# Antibody Fv variants against a DUF6894 domain-containing protein

Target, a DUF6894 domain-containing protein from Alphaproteobacteria: MNRFYFHIVDGQFVRDEEGQEFPGLEEAKAEAIAAARSIMREAIWAGRLPLNEGIQITDGNGTVLMTVPFRDAITIEE

Starting Fv, numbered sequentially along each chain: VH: QVQLVQSGAEVKKPGASVKVSCKAFGYTITDYNMHWVRQAPGQGLEWVGWIYRFYGTTRYAQKFQGRVTMTRDTSISTAYMELSRLRSDDTAVYYCARPFSIYRFALASWGQGTMVTVSS VL: DIQMTQSPSSVSASVGDRVTIACQASQYIGDFSNWYQQRPGKAPQLLIDKTSTLYSGVPSRFSGSGSGTDFTLTINSLQPEDFATYYCQQSYELPFTFGGGTKLEIK

This is the structural model for those sequences.
């Protein structure tokens, strides 16, 4: 179990001070996708859809492990 | 070390207004939504509304629409809930609450509550 | 609005017992179900986030499960300090709504 942090980036930077423990990066990536979807759902409640933002996954030392763009967490159909 | 400290108990007459404050410690108030939840004596929990972390956008439960205003003053890290045209069934403890994280929305940090009593 | 129907409204149990509290949503809420403990005279305290994730510092005797519309909170090996009222809550859509509460009495 390692602690991963899920920051909002590429718009307003918002630091995740809490973090969450997962066995590895694959599980943390799944959480980042779920987090992106939850944030976008919240934004829609406020009349926004911030597709240019993303989730930056770091470890406890601040090392960037991966970034998941919000756009990559959903499928846009027209 | 997140802490929410609310203003003291209020006694009001029907028709008056009350403004409850919630001072935030240990985090930047504009990074998280702030929720307000009330509990009438001997009753369950009822969501009143929220102020979204961006732009001061608010949403209120339908029964409070038109009577409640939620604001914040970021210079003093304080959120407010004002409820107008009070009636006896507004008697309750009013809580401010902050989500667990910026992406998990369960309410992890709660103020101590502010008792508002509406009686003639 | 999504109604959260909680059962039972009260339960009496002995120290060491296993207690299960049920919550049913009036429509699909995915896994956006949360559980709170409230002691008399105190603010609610988060136990479980998003169906099954224990909040930091919550004893492992608490667990949550379910999906869709049916959710449960389970307390294994009940302790005297677990005397409280328990609430489920949905965070799927606004307004957030709570169950009616389950008062747990310890014999």

All structures and binding changes here came from computational predictions, not measurements.

## Heavy Y52->W and light F32->I

Heavy Y52->W with light F32->I vs. the running best, initially the starting Fv: predicted weaker. Heavy Y52 had rested against target E42 and A46 and hydrogen-bonded to target R48, while light F32 lay against target R41. The candidate could not be placed reliably, so its contacts offered no explanation.

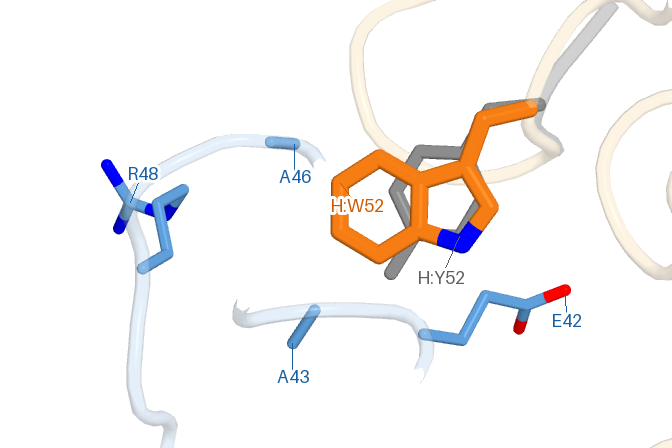
Heavy Y52->W beside target E42, A43, A46 and R48, with the old side chain gray, the new one orange and target residues blue. Dashes in these pictures mark polar contacts in a single prediction; the text goes by what most predictions agree on, which may be fewer bonds.

## Heavy Y52->A and heavy F105->N

The binder with heavy Y52->A and F105->N was expected to bind about as avidly as the running best. Alanine kept no stable contact, while asparagine replaced the phenylalanine's packing against target S38 and E42 with a hydrogen bond to E42. Heavy Y103 gained hydrogen bonds to target E31 and S38, but heavy R59 and light F32 lost contacts. Gains and losses may have cancelled, and neither substitution was kept.

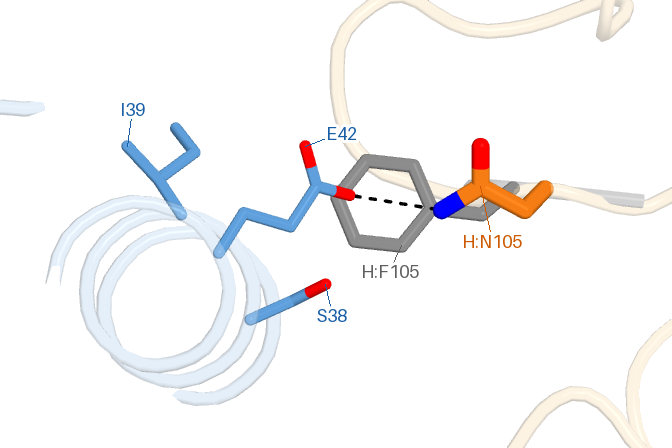
Heavy F105->N beside target S38, I39 and E42.

## Heavy D31->E and heavy Y52->Q

With heavy D31->E and Y52->Q, affinity was estimated to be close to that of the running best, which stayed in place. Heavy D31 had leaned on target V14, whereas glutamate only grazed target F13 and V14. Glutamine hydrogen-bonded to target E42, perhaps offsetting the tyrosine's lost contacts with target A46 and R48.

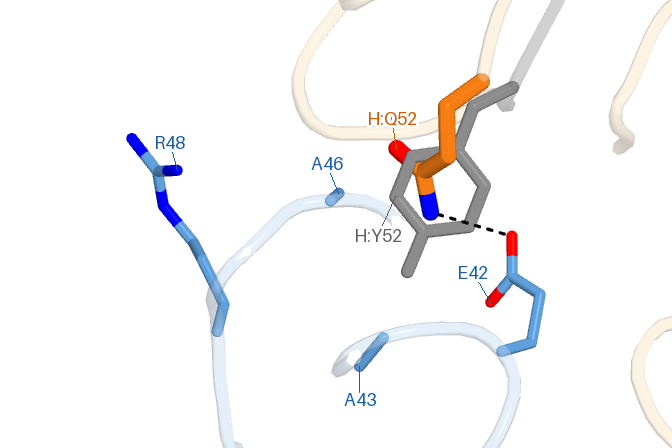
Heavy Y52->Q beside target E42, A43, A46 and R48.

## Heavy Y55->R and heavy I102->M

Heavy Y55->R with I102->M vs. the running best: predicted much weaker. Heavy Y55 had lain against target R48, and heavy I102 against target I8 and V14. No dependable complex emerged. Repulsion between the arginines and a poorer fit of flexible methionine on the hydrophobic patch were both plausible.

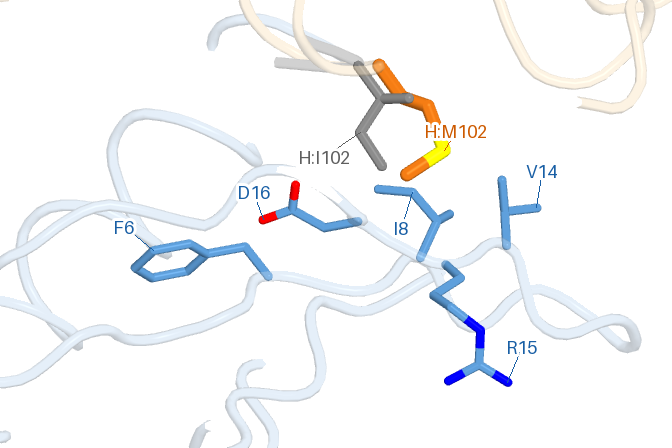
Heavy I102->M beside target F6, I8 and V14.

## Heavy R53->Y and light T53->S

The binder with heavy R53->Y and light T53->S was expected to bind less avidly than the running best. Heavy R53 had formed a salt bridge with target E42, while light T53 only brushed target Q20. The new binding mode was uncertain, but losing the positive charge seemed the likelier cost.

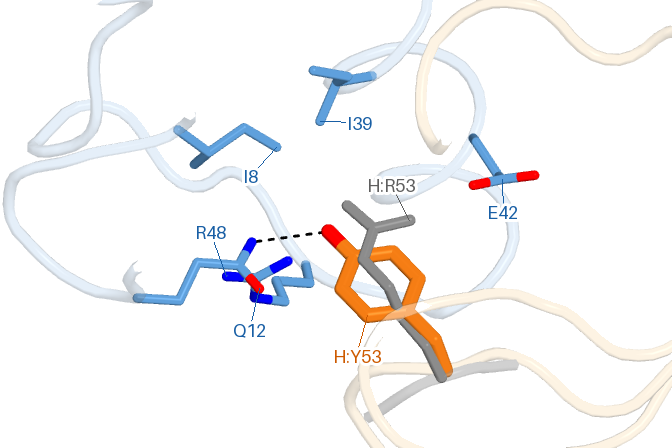
Heavy R53->Y beside target Q12, I39, E42 and R48.

## Heavy Y103->M and light Y92->V

With heavy Y103->M and light Y92->V, estimated affinity was far below that of the running best. Heavy Y103 had nestled among target F6, E31, A35 and I39 and hydrogen-bonded to target Q20. Light Y92 had bonded to target R41 through its backbone, which valine could in principle also do. That cast suspicion on the heavy substitution, though no reliable structure confirmed it.

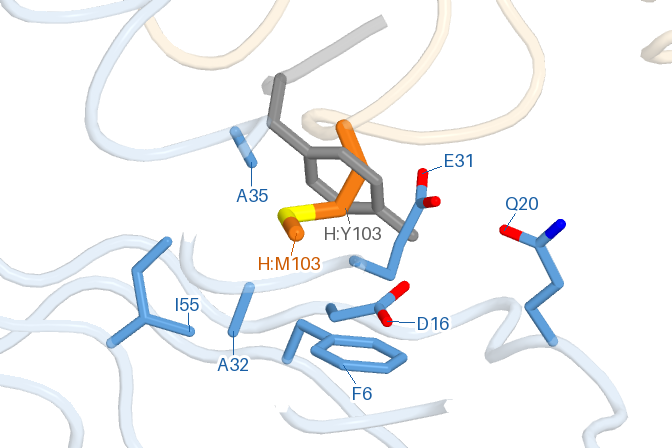
Heavy Y103->M beside target F6, Q20, E31 and A35.

## Light L94->V

Light L94->V vs. the running best: predicted weaker. Leucine had pressed against target W45, and the shorter valine made no lasting contact. Heavy W50 also left that tryptophan, and heavy Y52 lost its hold on target A46 and R48. New contacts from heavy R59 and Y103 did not compensate, suggesting that leucine's reach helped seat this end of the target helix.

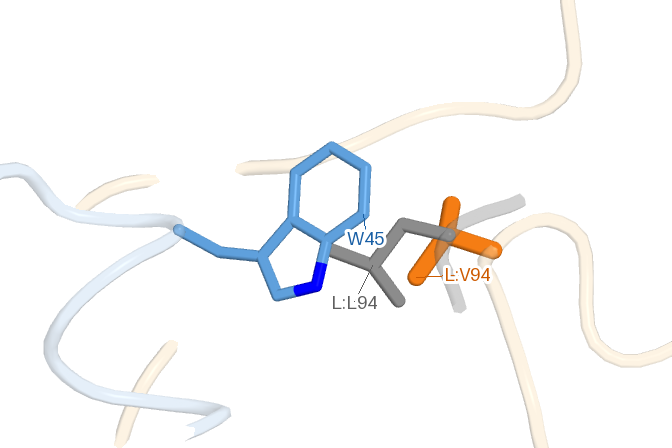
Light L94->V beside target W45.

## Heavy Y55->R and heavy Y103->L

The binder with heavy Y55->R and Y103->L was expected to bind far less avidly than the running best. Its placement was unresolved. Arginine again put a positive charge where tyrosine had met target R48, and leucine lacked the ring and hydroxyl suited to the site around target F6 and Q20. Either could have been responsible.

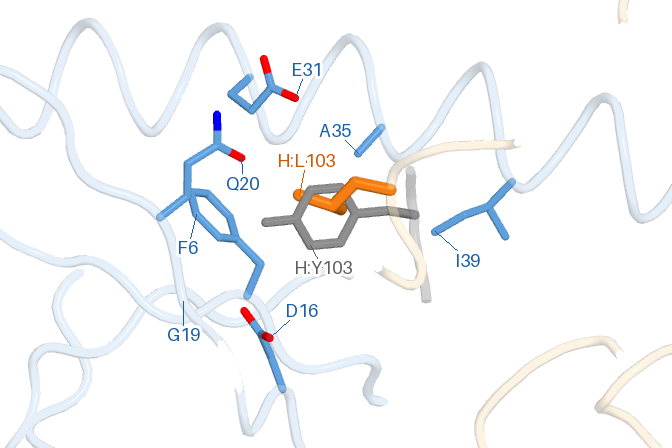
Heavy Y103->L beside target F6, Q20, A35 and I39.

## Heavy I102->R and heavy Y103->H

With heavy I102->R and Y103->H, affinity was estimated to be much lower than that of the running best. Arginine brought charge to a position that had faced hydrophobic target I8 and V14, and histidine offered a smaller, more polar ring to target F6 and I39. Both were plausible mismatches, but the modelled complex was too uncertain to show either.

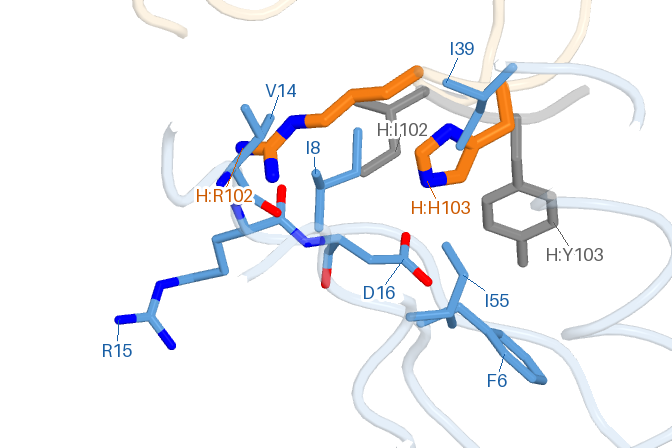
Heavy I102->R and Y103->H, laid onto the earlier design's pose, beside target F6, I8, V14 and I39.

## Heavy N33->K and heavy R59->E

Heavy N33->K with R59->E vs. the running best: predicted far weaker. Heavy N33 had hydrogen-bonded to target E42, and heavy R59 to the backbone of target W45. The candidate found no trustworthy orientation. Lysine may have been too long despite its complementary charge, and glutamate could not replace arginine as a hydrogen-bond donor.

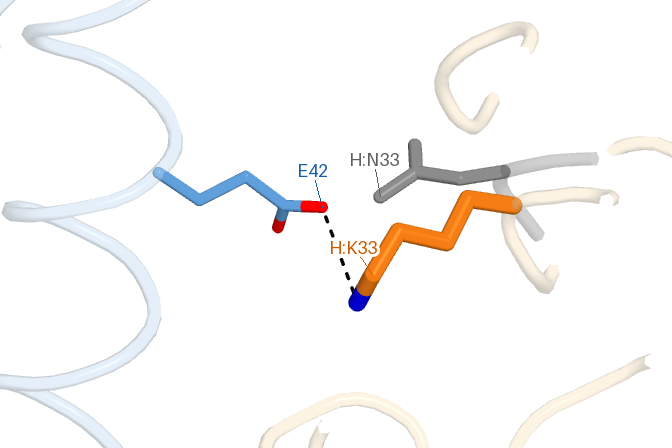
Heavy N33->K beside target E42.

## Heavy R53->L and heavy I102->V

The binder with heavy R53->L and I102->V was expected to bind much less avidly than the running best. Leucine could not maintain the salt bridge to target E42, and valine offered less surface to target I8 and V14. With no settled structure, the two effects could not be separated.

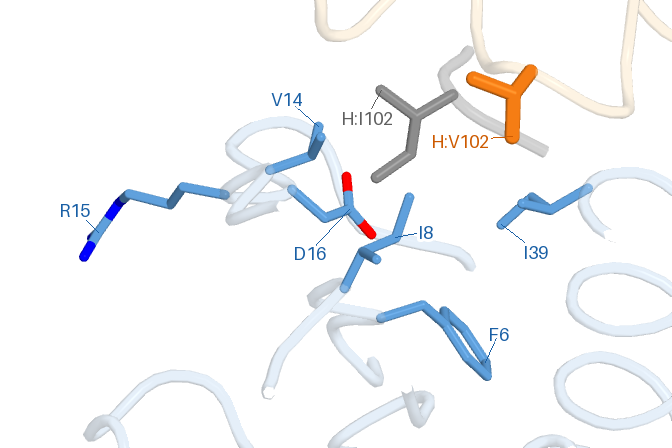
Heavy I102->V beside target F6, I8 and V14.

## Light K50->W

The light K50->W variant's affinity was estimated to be lower than that of the running best. Lysine had only skimmed target A34, and the variant could not be positioned with confidence, so contacts did not explain the loss. The indole's bulk or the missing charge may have mattered.

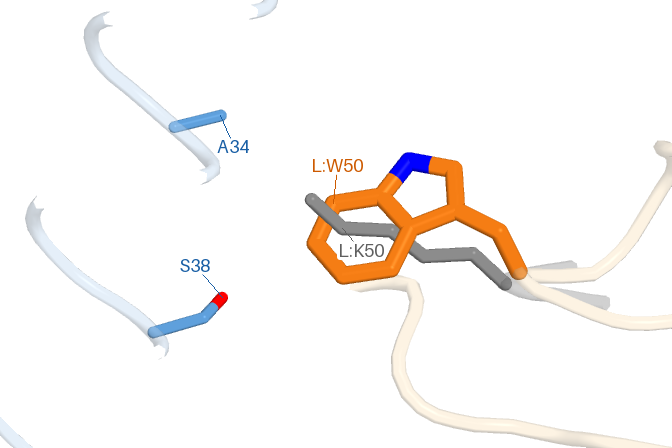
Light K50->W beside target A34 and S38.

## Heavy F54->S and heavy Y55->N

Heavy F54->S with Y55->N vs. the running best: predicted stronger. Phenylalanine had rested on target Q12 and R48, which serine scarcely reached, while asparagine kept the tyrosine's contact with R48. The heavy T30 backbone gained a hydrogen bond to target Q12, and heavy Y52 lost its bond to target R48. Removing adjacent aromatic rings may have let CDR-H2 settle more comfortably. Both substitutions were carried forward.

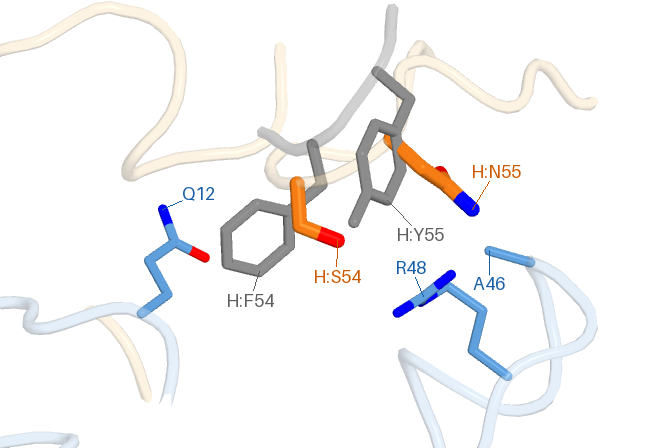
Heavy F54->S and Y55->N beside target Q12, A46 and R48.

## Heavy S54->V and light Y92->W

The binder with heavy S54->V and light Y92->W was expected to bind more avidly than the running best. Valine sat against target R48 more fully than serine had, and tryptophan retained the backbone hydrogen bond to target R41. Heavy Y52 regained its bond to target R48 and heavy R53 engaged target E42 in a salt bridge, while the heavy T30 bond disappeared. A compact nonpolar group may have suited the aliphatic stretch of target R48, but neither substitution was tested alone. Both were kept.

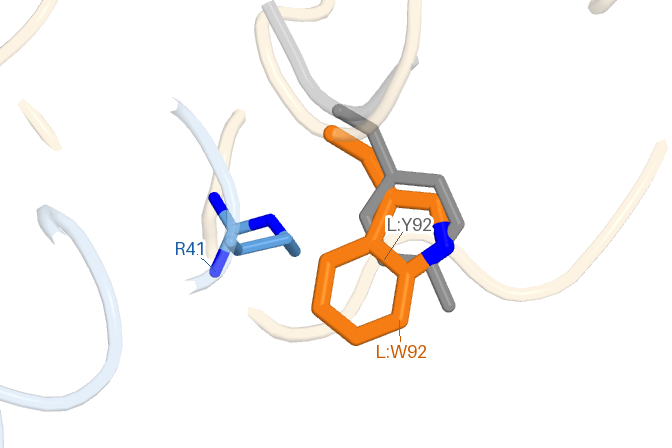
Light Y92->W beside target R41.

## Heavy N55->W and heavy S101->Y

With heavy N55->W and S101->Y, estimated affinity fell far below that of the running best. Both original residues had made only glancing contact. Tryptophan spread over target A43, A46, R48 and P50, while tyrosine met target E18 and Q20 and hydrogen-bonded to the target G19 backbone. However, heavy Y52 lost its bond to target R48, and heavy Y103 its packing against target E31. The added bulk may have strained the fit, though the contacts did not explain so large a drop.

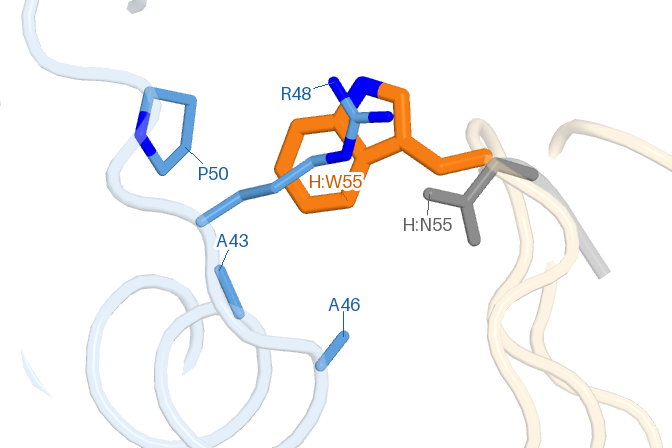
Heavy N55->W beside target A43, A46, R48 and P50.

## Heavy N33->S

Heavy N33->S vs. the running best: predicted stronger. Serine preserved the hydrogen bond to target E42, and heavy W50 now both lay against that glutamate and hydrogen-bonded to it, although heavy Y103 lost its packing against target E31. The shorter donor probably left room for the indole to approach, consistent with the poor result of the lysine candidate. The substitution was carried forward.

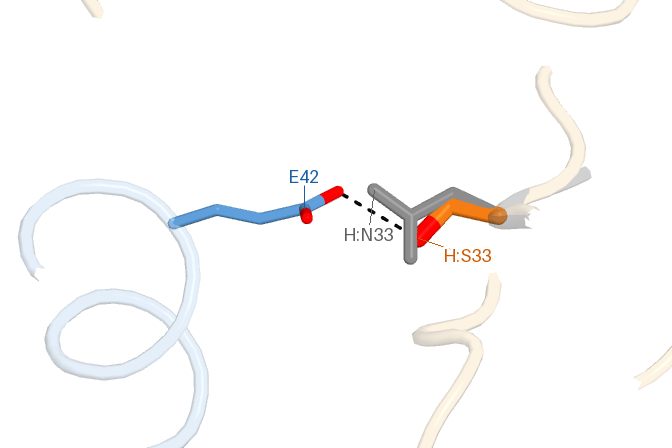
Heavy N33->S beside target E42.

## Heavy R53->N and heavy F105->L

The binder with heavy R53->N and F105->L was expected to bind far less avidly than the running best. Asparagine gave up the salt bridge with target E42 and merely brushed target Q12. Leucine met target W45 instead of target S38 and E42. Both substitutions thus withdrew from that glutamate, unlike the tolerated heavy F105->N, which may explain the loss.

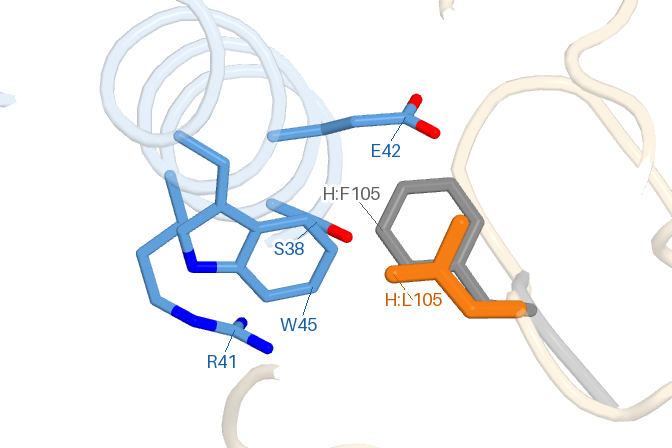
Heavy F105->L beside target S38, R41, E42 and W45.

## Heavy N33->S, F54->V and Y55->N with light Y92->W

The best design overall carried these four substitutions and was predicted to bind far more strongly than the starting Fv.

Its sequence: VH: QVQLVQSGAEVKKPGASVKVSCKAFGYTITDYSMHWVRQAPGQGLEWVGWIYRVNGTTRYAQKFQGRVTMTRDTSISTAYMELSRLRSDDTAVYYCARPFSIYRFALASWGQGTMVTVSS VL: DIQMTQSPSSVSASVGDRVTIACQASQYIGDFSNWYQQRPGKAPQLLIDKTSTLYSGVPSRFSGSGSGTDFTLTINSLQPEDFATYYCQQSWELPFTFGGGTKLEIK

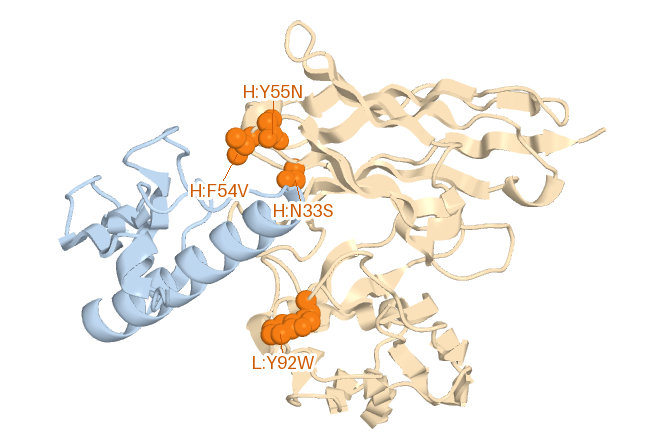
The final complex, with the target pale blue, the binder pale orange and side chains that differ from the start as orange spheres.

## What the predictions favored

The predictions favored surrounding target E42 with a short hydrogen-bond donor at heavy 33, the indole of heavy W50 and the positive charge of heavy R53. Every candidate that replaced that arginine fared worse, though each carried a second substitution. Heavy Y52 and F105 completed the enclosure, but their rings appeared replaceable when a new amide bonded to the glutamate.

In CDR-H3, they favored hydrophobic heavy I102 against target I8 and V14, and aromatic heavy Y103 against target F6, A35 and I39 with a hydrogen bond to target Q20. All candidates altering either fell sharply, again always as pairs of substitutions. Heavy R104 and R98, neither of them varied, formed salt bridges with target E31 and E18 respectively in the final complex.

Target W45 was held by the nonpolar side chains of light L94, light F96 and heavy W50, with heavy R59 bonding to its backbone. Light W92 both bonded to target R41 through its backbone and lay against it. Near target R48, the preference was for modest, uncharged residues, valine at heavy 54 and asparagine at heavy 55.

The clearest things to avoid were shortening light L94 to valine and placing tryptophan at light 50. Paired substitutions also argued against lysine at heavy 33, glutamate at heavy 59, arginine or tryptophan at heavy 55 and tyrosine at heavy 101. Bulk that covered more of the target did not by itself improve predicted binding.